A nanobody against a bacterial carboxypeptidase regulatory-like domain

The chemical problem at this site is one of mixed character. Aromatic and aliphatic side chains sit on strands, beside loops rich in alanine and proline, with arginines and aspartates among them. A binder has to cover the greasy parts without leaving charges or backbone polar groups stranded away from water.

Our target is a bacterial carboxypeptidase regulatory-like domain-containing protein, possibly just one domain of it: MTRKPHIISGHVHEPNGRPAVGARIYFLAAPVAVADMALVTDQHGQFTLPAPASGTYQLGCTADGFAPATVTVDVAEEDARVEIELRR

Our starting nanobody is: QVQLVESGGGLVQPGGSLRLSCAASGFTSAETIMNWYRQVPGQGLEWVTSIESDGFTAYADSVKGRFTVSRDNPKSTVSLQMNSLKPEDTGVYYCMALEFGRGITEHWGQGTQVTVSS

Folding the sequences together gives this model.
Amino acid sequence: MTRKPHIISGHVHEPNGRPAVGARIYFLAAPVAVADMALVTDQHGQFTLPAPASGTYQLGCTADGFAPATVTVDVAEEDARVEIELRR
Amino acid sequence: QVQLVESGGGLVQPGGSLRLSCAASGFTSAETIMNWYRQVPGQGLEWVTSIESDGFTAYADSVKGRFTVSRDNPKSTVSLQMNSLKPEDTGVYYCMALEFGRGITEHWGQGTQVTVSS
């Protein structure tokens, strides 16, 4: 592939709307093999992941004080955005 | 194929301690997040704690400082040490494994009763 991979960008927030800083983000499922690593949200609750193939991705999010969250993201012809709300 | 079996529940007085165990078998992936949930009488399921394969832990605010989760990956066991128990900790405690790598699957145990009462 000579094209730039697509991007999944996202924002993690708490139930009160505050950014979830330092939350861990994982690929739980992907259309192709991806790295087995956790990313950490920044001071604004933001993260960016490369999405090397079109298809359905599933992401997991964990943070102390909150139950694990999962979200499904479809990546097609454009970059994708996702909002993740953590719950107690 | 996957089996989760909880043990260690019982009746204990307020301020007491219990240690729960979850014996797991049959996973086809090494990647799991292990969880404890509880069913409190008159309420829905409440998440209690999580532990990841690398040992990272998360706790509900209501149990922080009193409960400690641990896992022994070679023995495929997860433990929950519960100290300073309160009547509001009464409930059925479930082990849940979030298995991933071949898709995402939730596996639930049958539960073990914890009763905190004078």

Every structure and every effect on binding here comes from computation, not experiment. Numbering is sequential along each chain, with no antibody scheme. Replacements are always in the binder, and each mutant is compared with the parent, the best design so far.

1. Our model suggests that I104L enhances recognition of the target. In the binder's CDR3, Ile104 rests against target Leu28 and Gln58. Leucine keeps both and also reaches target Thr70. The two side chains are isomers, so the gain probably comes from shape, with the branch moved farther from the backbone. This mutant becomes the parent.

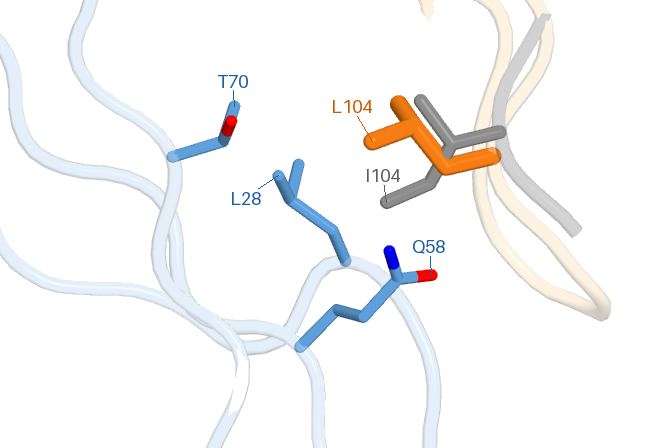
I104L beside target Leu28, Gln58 and Thr70, with the old side chain gray, the new one orange and target residues blue. Dashes in these pictures mark polar contacts in a single prediction; the text goes by what most predictions agree on, which may be fewer bonds.

2. For I33V/A58Y/Y59R, the prediction is a large loss of affinity. In the parent, CDR1 Ile33 leans on target Tyr26, CDR2 Ala58 skims the target loop from Ala63 to Phe66, and Tyr59 hydrogen-bonds through its backbone to that loop's Asp64 and Gly65. The mutant cannot be placed reliably, so we cannot tell which replacement is responsible. The parent stays.

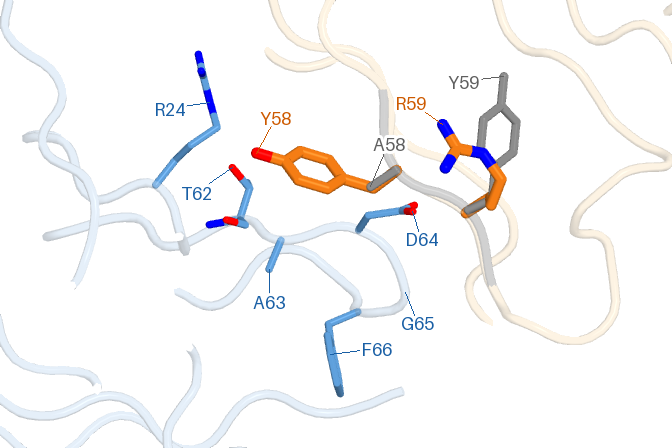
A58Y and Y59R, laid onto the parent's pose, near target Arg24 and the stretch from Thr62 to Phe66.

3. With D54T, predicted binding suffers. CDR2 Asp54 forms a salt bridge with target Arg24, whereas neutral threonine only grazes that arginine. Losing the charge pair is a plausible cost in this parent, and a new contact between binder Leu98 and target Pro68 does not appear to repay it. We keep aspartate.

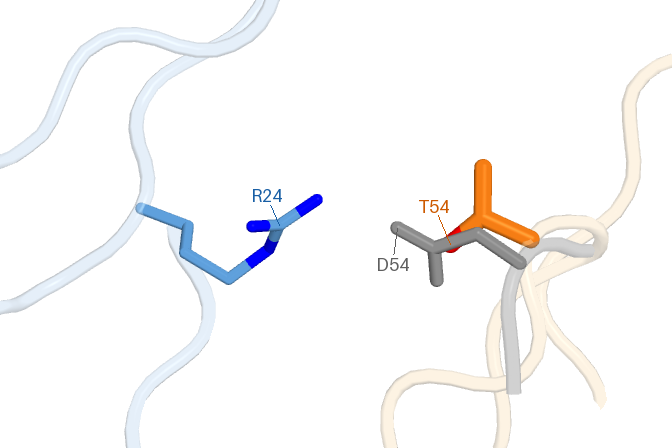
D54T beside target Arg24.

4. Computed affinity following G101I turns out far lower. Gly101, in CDR3, makes a backbone-to-backbone hydrogen bond with target Leu28, and with isoleucine there the model finds no dependable arrangement. Glycine allows close approaches and backbone angles that a branched residue resists, and either could matter here. The mutant is dropped.

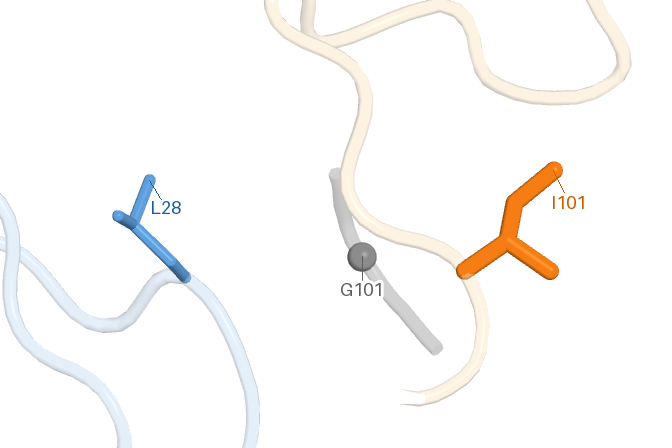
G101I, laid onto the parent's pose, beside target Leu28.

5. Our model suggests that F100N hinders recognition. CDR3 Phe100 lies against target Leu28. Asparagine still touches that leucine, but binder Leu104 loses its own contact with it. A small polar amide is probably a poorer cover for this greasy spot than a phenyl ring. Phenylalanine stays.

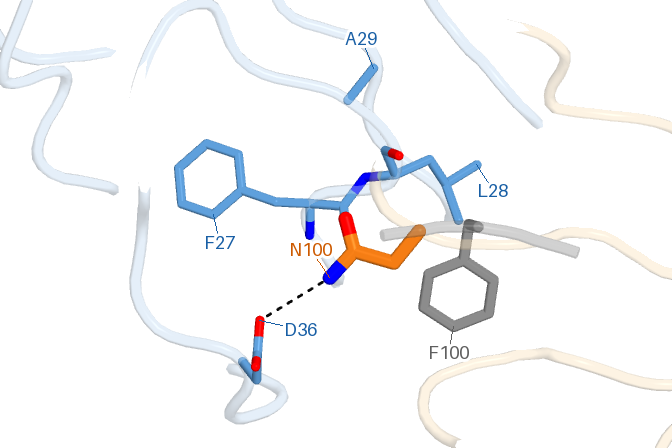
F100N among target Phe27, Leu28, Ala29 and Asp36.

6. We annotate S50K/F56E/Y59H as strongly affinity-reducing in the model. In the parent's CDR2, Ser50 just brushes target Pro68, Phe56 lies against target Arg24, and Tyr59 supplies its backbone bonds. Glutamate might seem a natural partner for an arginine, but this mutant yields no trustworthy complex, and the replacements cannot be judged separately. We discard it.

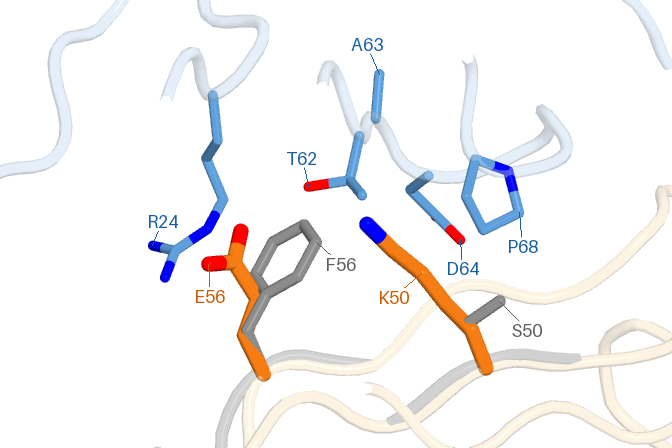
F56E and S50K, laid onto the parent's pose, near target Arg24, Thr62, Ala63, Asp64 and Pro68.

7. As for E52Q/T57Y/L104V, modelled binding suffers badly. The parent's CDR2 Glu52 pairs with target Arg24 and hydrogen-bonds to target Thr62, while Thr57 is only marginally in contact with target Asp64. The mutant removes a charge, adds a ring and shortens Leu104. Any of these could contribute, and the pose is too uncertain to say more. The parent stays.

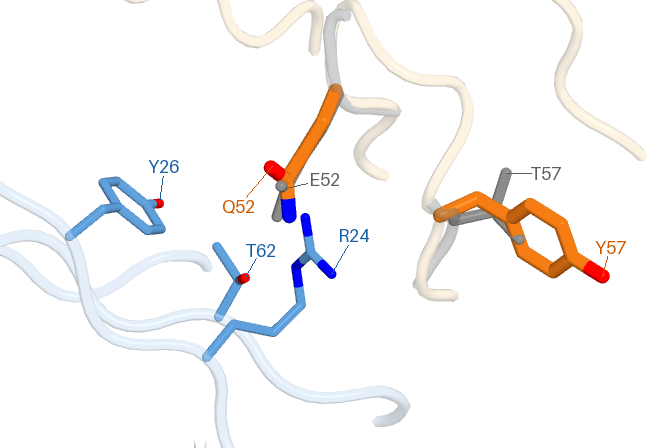
E52Q and T57Y, laid onto the parent's pose, near target Arg24, Tyr26 and Thr62.

8. Predicted affinity following E31P/D54T/G103K comes out higher. CDR1 Glu31 sits near target Asp36, acid against acid, and proline removes that charge while making no lasting contact itself. Thr54 now hydrogen-bonds to target Arg24, and CDR3 Lys103, like the glycine before it, hardly meets the target. Binder Thr32 settles onto target Tyr26 and Leu28, although Ile33 leaves Tyr26 and Glu52 leaves target Thr62.

Relief of repulsion is an attractive explanation, but no mutant isolates it. Notice that D54T, unfavorable alone, is accommodated in this company. All three replacements pass into the new parent.

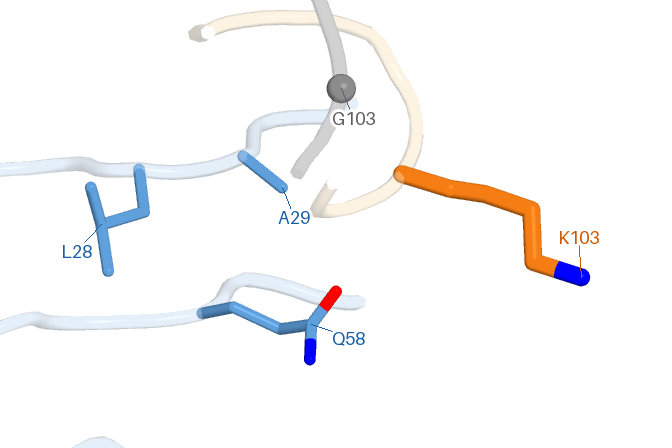
G103K near target Leu28, Ala29 and Gln58.

9. Our model suggests that F100L leaves recognition about the same. In this parent, Phe100 spreads over target Phe27, Leu28, Ala29, Ala30 and Val34. Leucine gives up the alanines, keeps the rest and reaches target Asp36. Set beside the asparagine result, this suggests that hydrophobic bulk matters more than aromaticity. We retain phenylalanine.

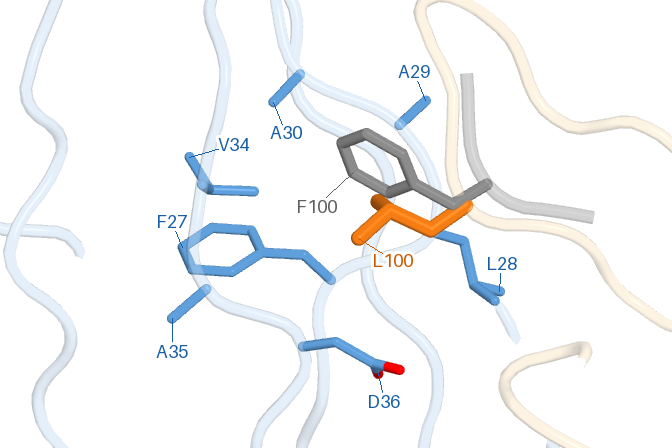
F100L among target Phe27, Leu28, Ala29, Ala30, Val34 and Asp36.

10. The computed verdict on Y59F/G101Y/R102Y is reduced affinity. Phe59 preserves the backbone bonds of Tyr59. In CDR3, however, Gly101's backbone bonds to target Leu28 and Ala30 disappear, and neither new tyrosine holds a contact, where Arg102 had at least brushed the target. Binder Phe100 also loses target Phe27 and Ala30. Suspicion falls on CDR3, though the replacements are not separated. None is kept.

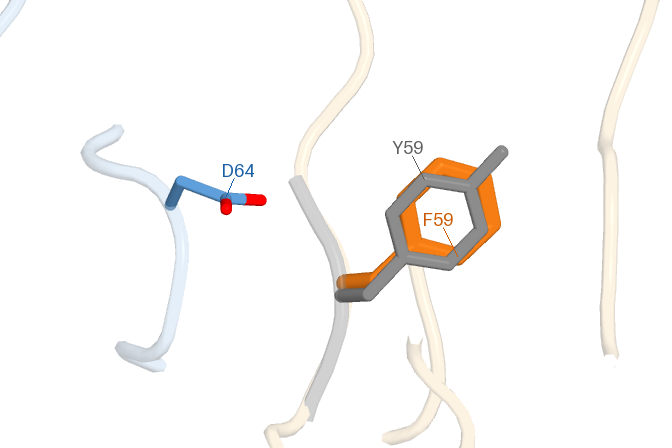
Y59F beside target Asp64.

11. With G101M, predicted binding falls steeply. The backbone bonds to target Leu28 and Ala30 go, and methionine finds no stable partner. Binder Leu98 also loses target Leu28, and Phe100 loses target Phe27. Methionine is flexible and unbranched, so the trouble may be having a side chain here at all. Glycine stays.

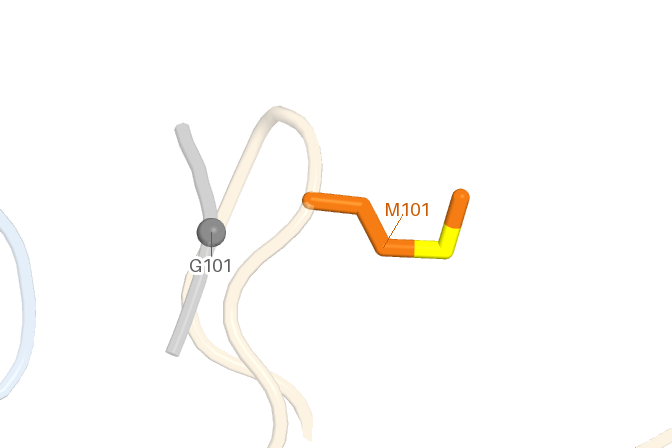
G101M, with the parent laid onto the mutant's pose and no target residue close enough to be drawn.

12. Modelled affinity following Y59K is essentially unchanged. Lysine makes the same backbone bonds to target Asp64 and Gly65 as tyrosine, and gains no salt bridge with the aspartate. This binder position seems to work through its main chain, which would explain why so different a side chain is tolerated. The parent stays.

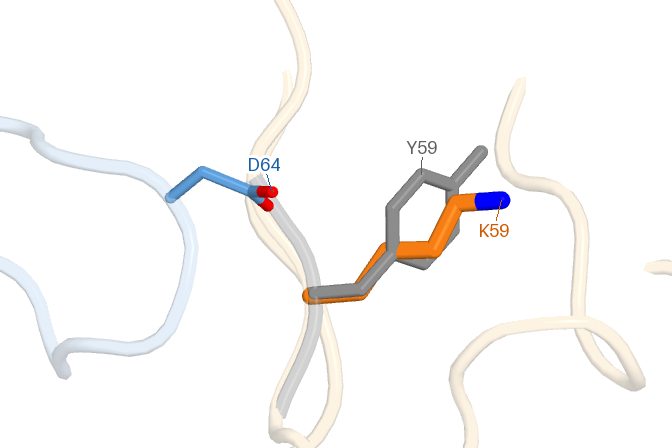
Y59K beside target Asp64.

13. Our model suggests that L98Y strengthens recognition. Both the old and new CDR3 side chains lie against target Leu28, so that contact alone does not explain the result. Elsewhere, binder Thr32 gains a hydrogen bond to target Asp36 and Ile33 gains target Tyr26 and Thr62, while some contacts of binder Thr32, Glu52 and Leu104 lapse. The larger ring may reseat the nanobody in a way that suits CDR1. This is our new parent.

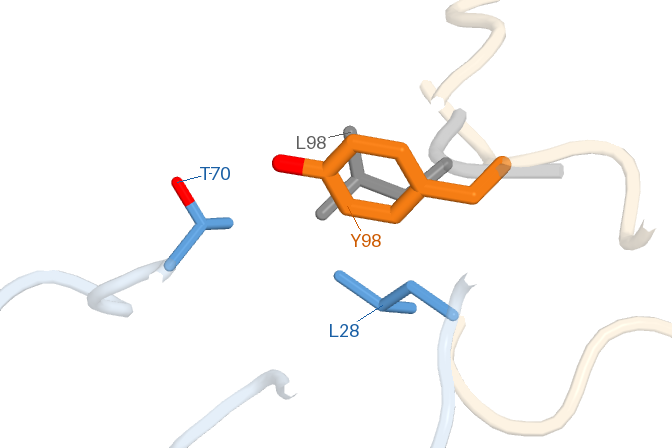
L98Y beside target Leu28 and Thr70.

14. We annotate A58S as roughly affinity-neutral in the model. Binder Ala58 now rests against target Asp64, and serine does likewise. Binder Glu52 recovers its hydrogen bond to target Thr62, without evident benefit. There appears to be room for a hydroxyl here, but little use for one. Alanine stays.

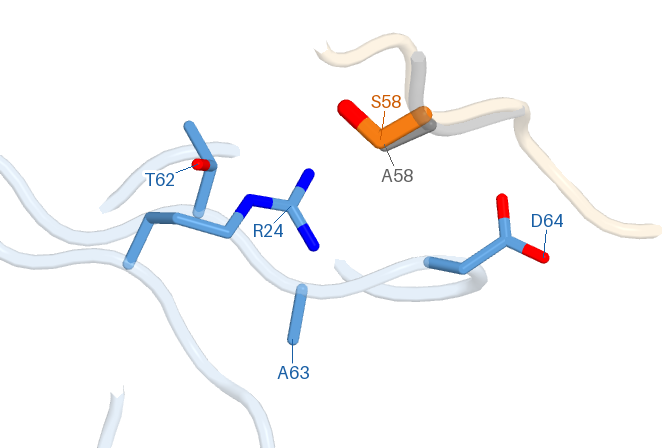
A58S near target Arg24, Thr62, Ala63 and Asp64.

15. In the case of I33Y/F56E/G101V, computed binding is much weaker. The parent has Ile33 against target Tyr26 and Thr62, Phe56 against target Arg24, and Gly101 bonded to the backbone of target Ala30. No credible complex emerges for the mutant. Given the earlier glycine replacements, valine alone might account for this, so we learn little about the other two. We set it aside.

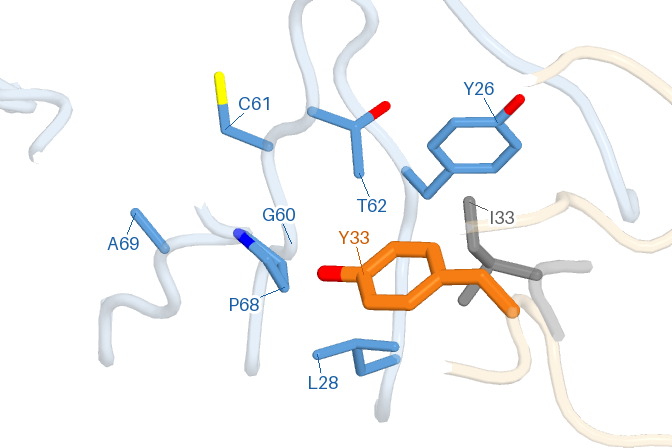
I33Y near target Tyr26, Leu28, Thr62 and Pro68.

16. Predicted affinity following F56R/A58H/Y98I turns out far lower. Binder Arg56 still lies against target Arg24, but now brings positive charge next to positive charge. Ile98 keeps target Leu28, while binder Thr32 loses its bond to target Asp36. His58 adds hydrogen bonds to target Thr62 and the Asp64 backbone, so new bonds do not guarantee a gain. Repulsion and the loss of Tyr98 are both plausible causes. The parent stays.

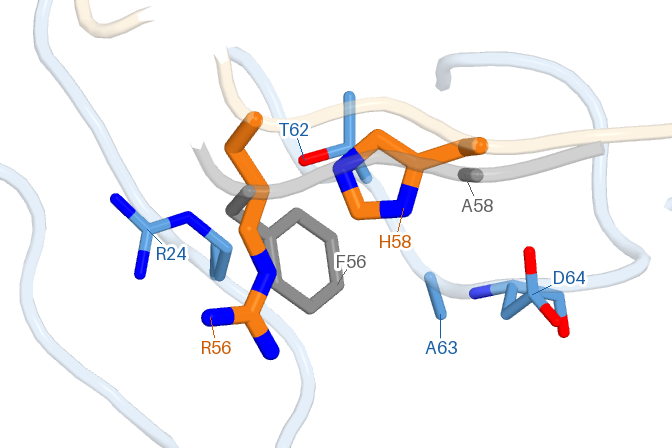
A58H and F56R near target Arg24, Thr62, Ala63 and Asp64.

17. Our model suggests that E52D makes little difference to recognition. The shorter acid keeps the salt bridge to target Arg24 but no longer lies along its side chain, and binder Thr54 picks up a hydrogen bond to that arginine. The charge probably matters more than its exact reach. We keep glutamate.

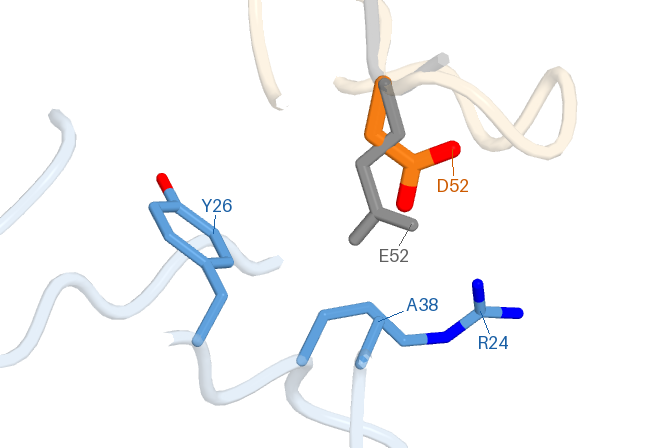
E52D near target Arg24, Tyr26 and Ala38.

The best design overall is mutant 13, carrying E31P/D54T/L98Y/G103K/I104L. It is predicted to bind far better than the start, through a confidently modelled interface.

Its sequence is: QVQLVESGGGLVQPGGSLRLSCAASGFTSAPTIMNWYRQVPGQGLEWVTSIESTGFTAYADSVKGRFTVSRDNPKSTVSLQMNSLKPEDTGVYYCMAYEFGRKLTEHWGQGTQVTVSS

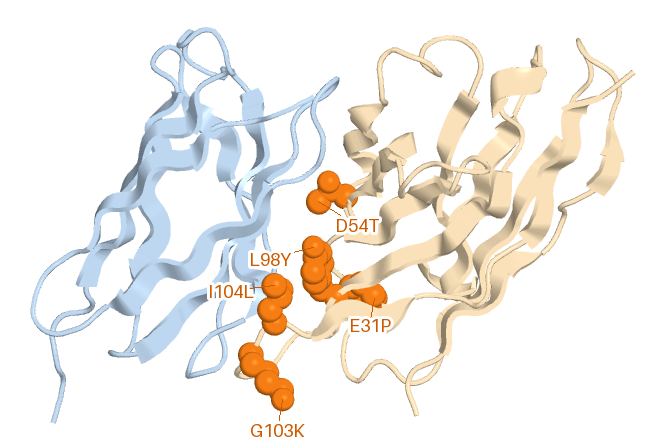
The whole final complex, with the target pale blue, the binder pale orange and side chains that differ from the start as orange spheres.

So what does this target want? The predictions favor a hydrophobic CDR3 gathered around target Leu28: tyrosine over leucine at binder position 98, phenylalanine or leucine at 100, and leucine over isoleucine at 104. Most clearly, they favor glycine at 101, whose backbone bonds to the target's. In the final model, binder Arg102 also bonds to the backbone of target Pro31.

At target Arg24, the favored designs offer an acid of either length at binder position 52, with Phe56 alongside. Binder position 59 holds the target's Asp64 and Gly65 through its backbone and accepts lysine as well as tyrosine, while alanine or serine serves at 58. In CDR1, Thr32 and Ile33 cover target Tyr26, and Thr32 bonds to target Asp36. The framework adds Trp47 against target Phe66 to Pro68, and salt bridges from Asp61 to target Arg88 and Lys64 to target Asp64, though these positions are never varied.

The predictions argue against replacing binder Gly101 or putting a small polar residue at 100. More tentatively, since the evidence comes from combined replacements, they disfavor like charges facing each other: an acid at binder position 31 near target Asp36, or a base at 56 near target Arg24.